# Substitutions in a minibinder against an L,D-transpeptidase family protein

The target was an L,D-transpeptidase family protein from Actinomycetes, possibly a single domain of it.

Target sequence: MVTGDDISSPTSRVVMYQRDSAGWHAGPTWAAHNALRGWSAKHREGDLHSPMGVFTLTDAGGLKANPDTKLPYNQSSLFTIGGKGFEGEPLAGSFDYVVAIDYNRKTGVSPLDNTRPQGDAAGGGIWFHVDHGGPTHGCVSLKAENMKQLLQALDPARHPVVAMGDASFLQH

Starting minibinder: QSSFARKIARFFKALARYLRKNKLKKPGLVIIFQDEDFDDDEFDEFLDLFDGEEDEDDFDSELFLRFLRREDFEELLR

A model of the two together, with the target as the first chain:
Amino acid sequence: MVTGDDISSPTSRVVMYQRDSAGWHAGPTWAAHNALRGWSAKHREGDLHSPMGVFTLTDAGGLKANPDTKLPYNQSSLFTIGGKGFEGEPLAGSFDYVVAIDYNRKTGVSPLDNTRPQGDAAGGGIWFHVDHGGPTHGCVSLKAENMKQLLQALDPARHPVVAMGDASFLQH
Amino acid sequence: QSSFARKIARFFKALARYLRKNKLKKPGLVIIFQDEDFDDDEFDEFLDLFDGEEDEDDFDSELFLRFLRREDFEELLR
Repeated sequence: MVTGDDISSPTSRVVMYQRDSAGWHAGPTWAAHNALRGWSAKHREGDLHSPMGVFTLTDAGGLKANPDTKLPYNQSSLFTIGGKGFEGEPLAGSFDYVVAIDYNRKTGVSPLDNTRPQGDAAGGGIWFHVDHGGPTHGCVSLKAENMKQLLQALDPARHPVVAMGDASFLQH
Repeated sequence: QSSFARKIARFFKALARYLRKNKLKKPGLVIIFQDEDFDDDEFDEFLDLFDGEEDEDDFDSELFLRFLRREDFEELLR
């Protein structure tokens, strides 16, 4: 055994903390997949790492109708995906529900917008989306019911932010 | 970045110190925060205890856990 699983693990845990009158409270913990090779503080197009950092969540969309999110929601047939993932699993349905993670993207527009303010080499299109049963290329995937719960909970008036990564969170 | 996003970045650094001190090698953690009021004195006081500290002798793991309600946080780390 040469390395620990956390260096290149494609599995992660997702939780939402929301503030009420009694303080900060966690919701349920959801199992998730991330990119095949784990996490990177310096994500690049095609590196098969999910980007580490802190990003706002501002725009949503999907193949399916708005599941009662307060985020701007772009329903579009362009959220169609085919083919197979890294473990041979079908990818169809993965983009039924999407929340864009604001990594190297223009905010205030559909997740489908491919503007890359930091350039194409840094990659982009990093989303929460529906789980297909295996590692992603950079996104964070959740079971469909959990994606709907996430979309129903997010509220732009509450300034949603995601902090994500592994134990190497520090950028030194 | 918003003021709230900067506060969450400070929290994320404190979390990383907690994981290192306690030798926890978790796979990815994805933590979503939302709060309509980012003028939160209690959260600011918590972050100040762990932000920009010149004294690195003793990161107080128990104090860190108080803010996140230990039970919820331990479930996240399982």

All structures and binding effects described here were inferred by computation, not observed in experiments.

## R20T/L29D/F43Y

Following R20T/L29D/F43Y, predicted binding was sharply reduced. The variant could not be placed reliably on the target. Binder L29, in the strand, had made a backbone hydrogen bond to target G165, while the helical R20 and F43 only grazed the target. Aspartate favors strands poorly and may have disturbed this pairing, though it was not tested alone.

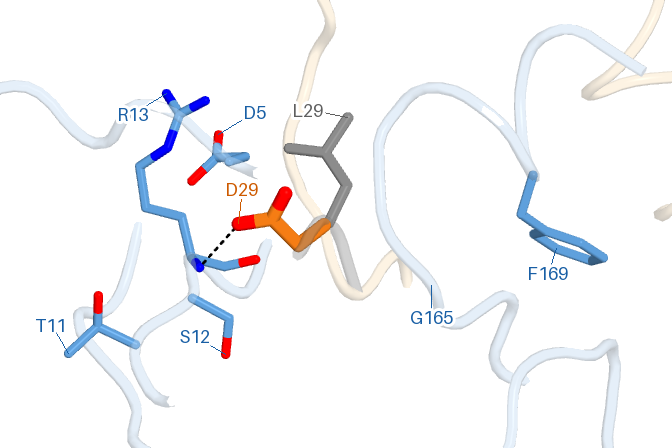
L29D near target R13, G165 and F169, with the old side chain gray, the new one orange and target residues blue. Dashes in these pictures mark polar contacts in a single prediction; some don't hold up in repeat predictions, and the text doesn't count them.

## F12W/F38E

With the running best as the baseline, F12W/F38E raised predicted affinity. In the binder's first helix, F12 had rested against target A163, M164 and F169, and the larger tryptophan also reached V54 and G165. In a binder loop, E38 kept the contact with target H159 and added a hydrogen bond to it. Either fuller nonpolar coverage or the new bond could have helped. This variant became the running best.

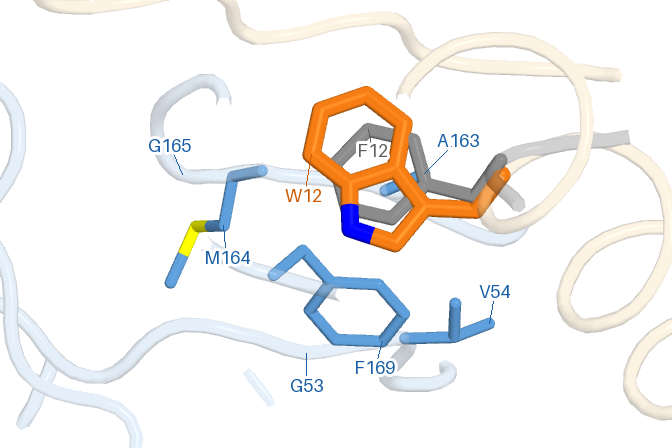
F12W with target V54, A163, M164, G165 and F169.

## I8L/V30H/F33I

For binding to the target, I8L/V30H/F33I was predicted to be very harmful. No dependable binding mode emerged. The binder's helical I8 had contacted target V54 and V161, strand residue F33 had met target Y17 and W24, and V30 had sat among target V14, W39, F128 and M164. A larger, polar histidine seemed ill suited to that hydrophobic pocket, but all the substitutions altered interface positions.

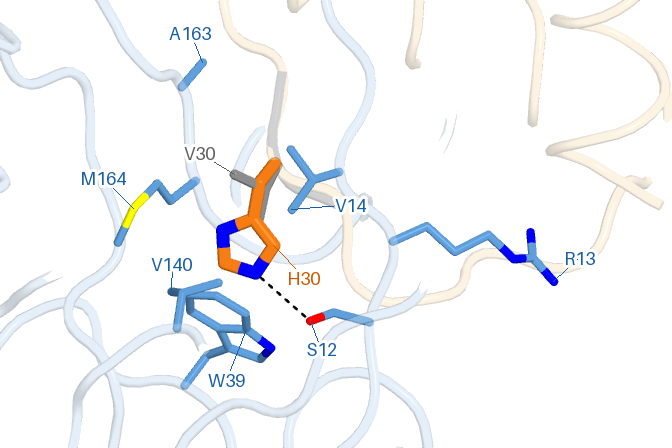
V30H with target V14, W39, V140 and M164.

## I31V/F67I

Following I31V/F67I, predicted binding was reduced. In the binder strand, V31 preserved the contacts with target V15 and Y17 and the backbone bond to A163. In the third helix, I67 lost the contact F67 had made with target W24, and binder E75 lost its backbone bond to target R13. The missing aromatic contact was a plausible cause, though the smaller valine may have contributed.

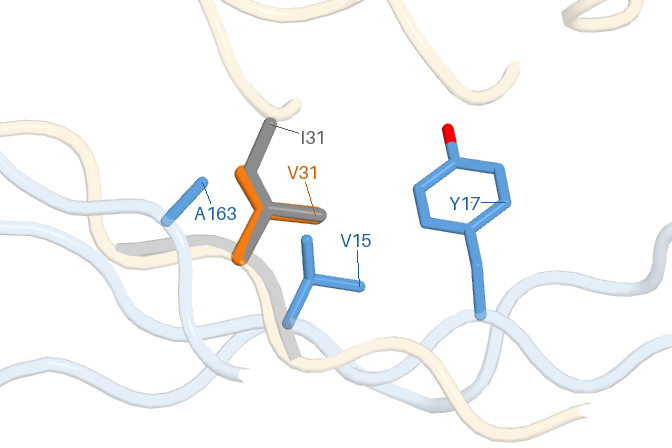
I31V with target V15, Y17 and A163.

## F4V/E38D

Measured against the running best, F4V/E38D greatly lowered predicted affinity. Binder F4, early in the first helix, had spanned target W24, H159 and V161, whereas valine reached only H159. D38 lost both the hydrogen bond and the close contact that E38 had made with target H159. Both side chains were shorter, suggesting that reach mattered on this patch.

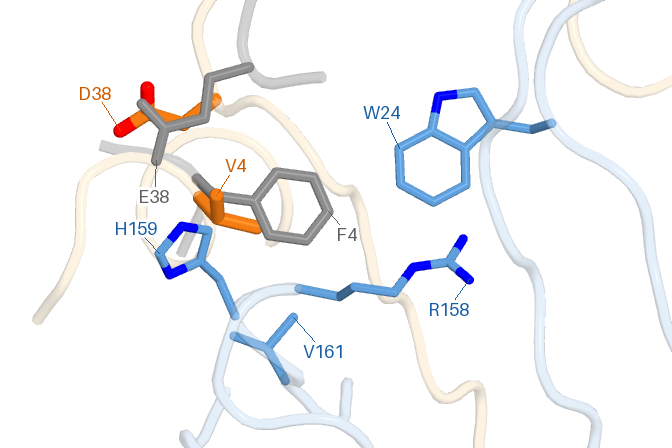
F4V and E38D with target W24, H159 and V161.

## G28K/L68K

For binding to the target, G28K/L68K was strongly detrimental in the prediction, which left the binder's position uncertain. Binder G28, just before the strand, had bonded to the backbone of target R13, and helical L68 had lain against target Y17. Lysine might have restricted the glycine's backbone freedom, or put charge where a nonpolar contact had been.

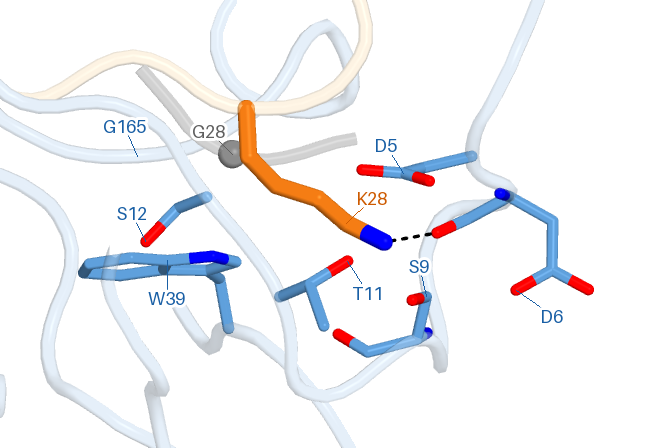
G28K near target T11, S12, W39 and G165.

## P27G/D72G

Following P27G/D72G, predicted binding was enhanced. Neither glycine, both in binder loops, made more than glancing contact, and the contact of D72 with target A26 disappeared. Elsewhere, binder A9, I32 and F73 gained contacts with target V54, V14 and Y17, respectively, while I31, F33 and Q34 lost some. More flexible loops may have let the binder settle differently. The variant became the running best.

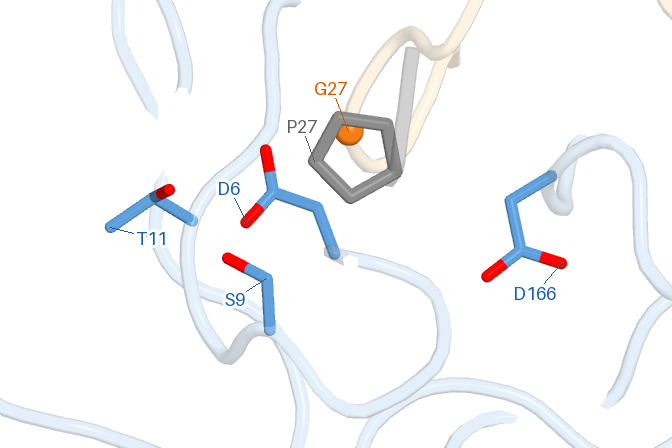
P27G near target S9, T11 and D166.

## A16F/L29P/D37N

Relative to the running best, A16F/L29P/D37N lowered predicted affinity. In the first helix, F16 met target D166 and A167 instead of L170, while loop position 37 stayed peripheral. Binder P29 retained the backbone bond to target G165 but lost contact with R13, and binder G28 lost its bond to R13. Proline, rigid and lacking an amide hydrogen, may have distorted the start of the strand.

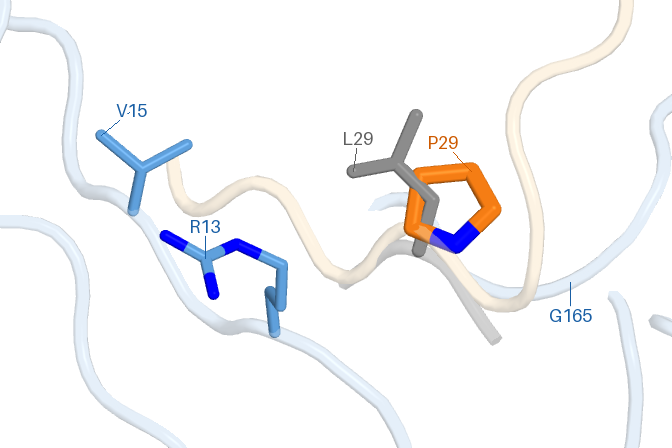
L29P with target R13, V15 and G165.

## A16I/E56D/E71M

For binding to the target, A16I/E56D/E71M was predicted to be beneficial. Binder I16 contacted target A167 in place of L170, binder R20 also reached A167, and binder Q34 regained a hydrogen bond to target Q18. Position 56 stayed off the interface, and position 71 only brushed target W24. A better fit of the first helix against the target's terminal loop was a possible explanation. These substitutions joined the running best.

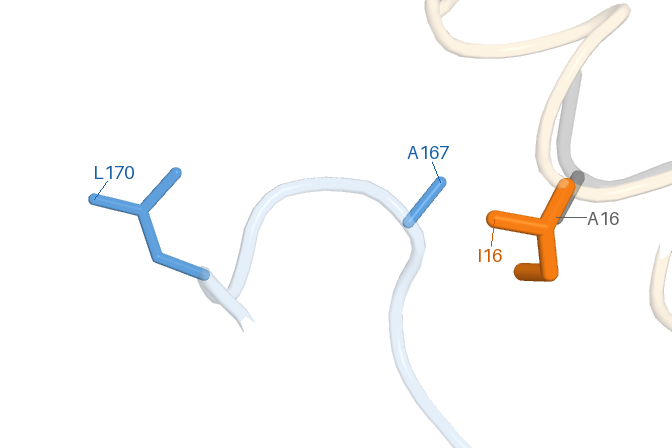
A16I with target A167 and L170.

## I32F/F73M

Following I32F/F73M, predicted binding was reduced. Binder I32 had pointed into a pocket of target V14, M16, L57, F128 and V162. F32 instead faced target Y17, W24 and V161, and the binder shifted, with L29 replacing G28 as the backbone partner of target R13. Binder M73 kept its contacts with target Y17 and W24. The ring was probably too bulky for the pocket, pushing the strand out of register.

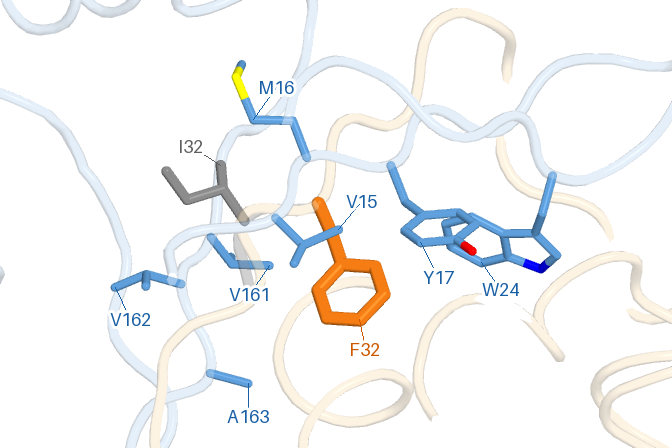
I32F with target M16, Y17, W24 and V161.

## A5L/I32K/R78T

Against the running best, A5L/I32K/R78T lowered predicted affinity. Binder L5 gained contacts with target V54, F55, T56 and V161, and the terminal position 78 remained marginal. K32 kept the strand's backbone bonds but touched only target M16 and L154, leaving much of the pocket unfilled. The cost of a charge at this nonpolar site probably outweighed any gain from L5.

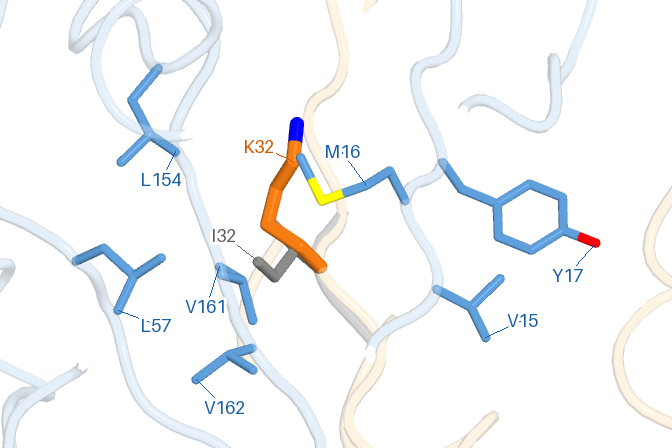
I32K with target M16, L57, L154 and V162.

## G27P/L29I/M71F

For predicted binding, G27P/L29I/M71F was inconsequential. Binder I29 kept its backbone bond to target G165 but lost contact with R13, while F71 settled against target W24. Binder L76 lost contacts with target R13 and V15, so gains and losses may have cancelled. Proline's return at position 27 without a net penalty left the earlier role of P27G uncertain.

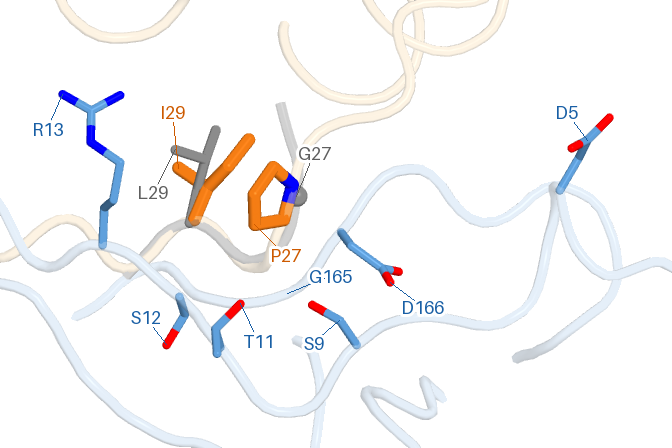
L29I and G27P with target T11, R13, G165 and D166.

## E38M/L76I

Following E38M/L76I, predicted binding was essentially unaltered. By now binder E38 only skimmed target R19, and methionine made fuller contact there. In the last helix, I76 kept the backbone bond to target R13 and contact with Y17, but lost V15, which binder I31 picked up. Glutamate at position 38 therefore appeared dispensable in this background.

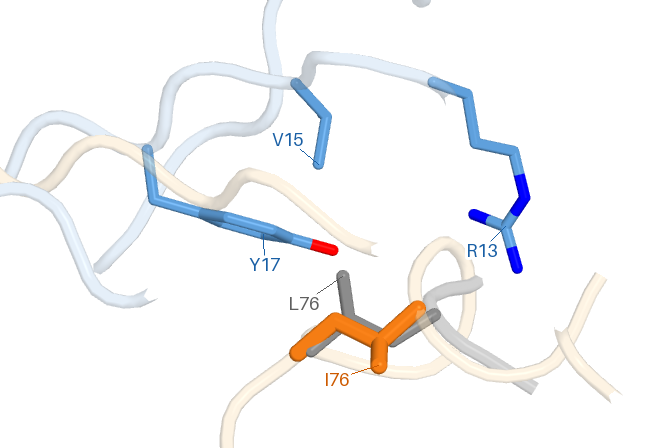
L76I with target R13, V15 and Y17.

## V30I/Q34E

With the running best as the baseline, V30I/Q34E left predicted affinity about the same. Binder I30 kept valine's pocket contacts and added target S12. Further along the strand, E34 formed a salt bridge with target R158 but gave up the hydrogen bond to the backbone of target A153. Glutamate lacks glutamine's side-chain donor, so the exchange may have been an even trade.

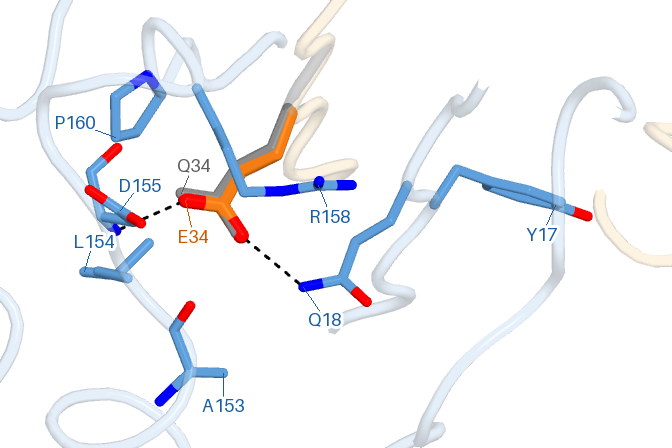
Q34E with target Q18, A153, D155 and R158.

## E36K/F73Y

For binding to the target, E36K/F73Y was predicted to be harmful. Just past the strand, binder K36 retained the backbone bond to target R19 but lost contact with D20. In the last helix, Y73 kept target Y17 but lost W24. A positive charge near target R19, or a hydroxyl at the aromatic patch, could have been responsible.

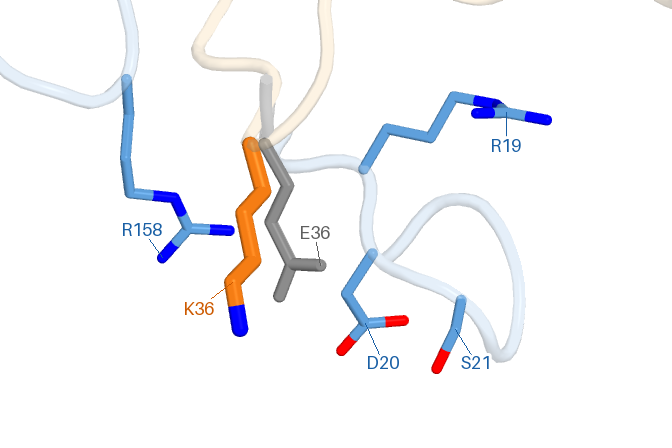
E36K with target R19, D20 and R158.

## L29I/I32V

Following L29I/I32V, predicted binding was effectively unchanged. Binder I29 again lost contact with target R13 while keeping the G165 bond. V32 no longer reached target V14 or L57, but held M16, F128, V162 and its backbone bonds. Unlike phenylalanine or lysine, a small branched aliphatic residue appeared to suit this pocket.

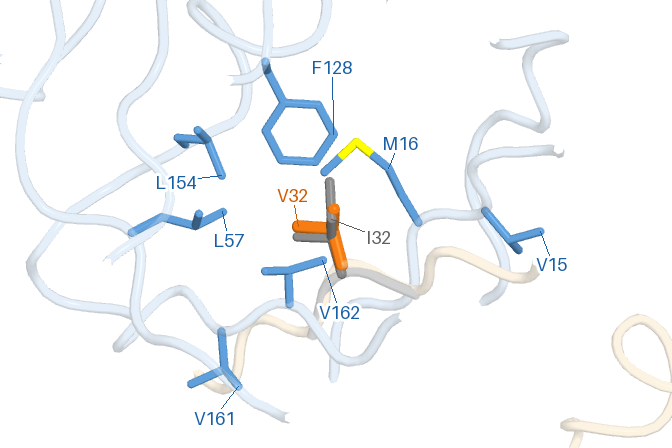
I32V with target M16, L57, F128 and V162.

## F33Y/D35E/F73Y

Compared with the running best, F33Y/D35E/F73Y lowered predicted affinity. In the strand, binder Y33 exchanged target W24 for Y17 and V161, and E35 lost the salt bridge to target R19, turning toward R158 and H159. Binder Y73 and F4 also lost W24, although M71 gained it. Poorer coverage of that tryptophan and the broken salt bridge were both plausible causes.

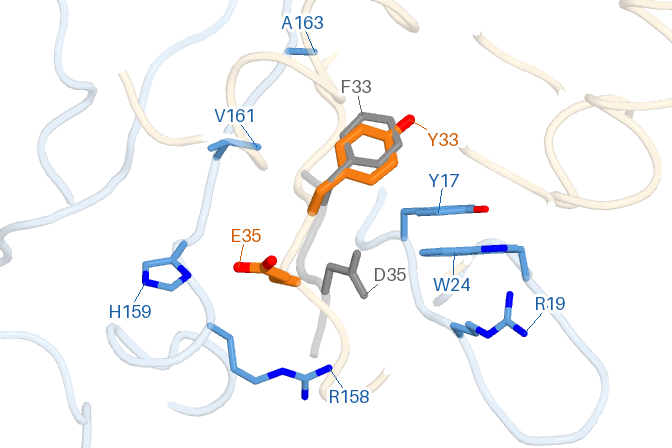
F33Y and D35E with target Y17, R19, W24 and H159.

## The final design

The best design overall combined F12W/F38E, P27G/D72G and A16I/E56D/E71M. Its modelled interface was confident, and it was predicted to bind far better than the start.

Final sequence: QSSFARKIARFWKALIRYLRKNKLKKGGLVIIFQDEDEDDDEFDEFLDLFDGEEDDDDFDSELFLRFLRRMGFEELLR

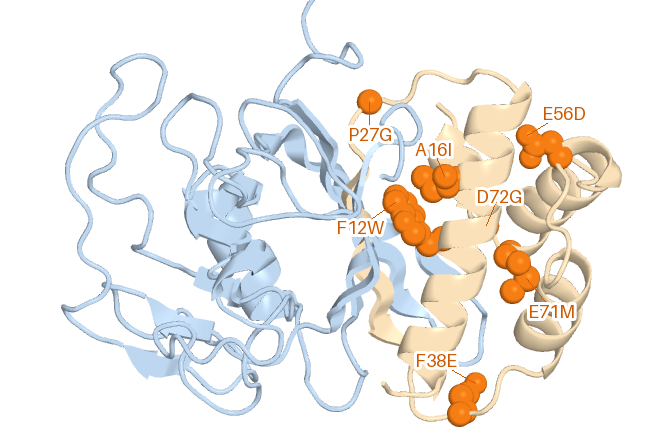
The whole final complex, with the target pale blue, the binder pale orange and side chains that differ from the start as orange spheres.

## What the target wants from a binder

The predictions favored a binder strand, running from about G28 to E36, that paired with target R13 to R19 on one side and R158 to G165 on the other. Binder positions 30 and 32 suited valine or isoleucine in their hydrophobic pockets, and position 29 leucine or isoleucine. Position 34 accepted glutamine or glutamate, while D35 and D40 supplied salt bridges to target R19.

Around the strand, the favored design covered target W24 with binder F4, F33 and F73. Its first helix laid nonpolar I8 and W12 over target V54 and the V161 to G165 stretch, and I16 against target A167. Glycines in the loops at positions 27 and 72 accompanied a predicted gain.

Predicted binding fell in variants with aspartate or proline at binder position 29, histidine at 30, phenylalanine or lysine at 32, or lysine at 28, 36 or 68. It also fell when phenylalanines near target W24 were shrunk or given a hydroxyl. Because substitutions always came in groups, these preferences remained inferences.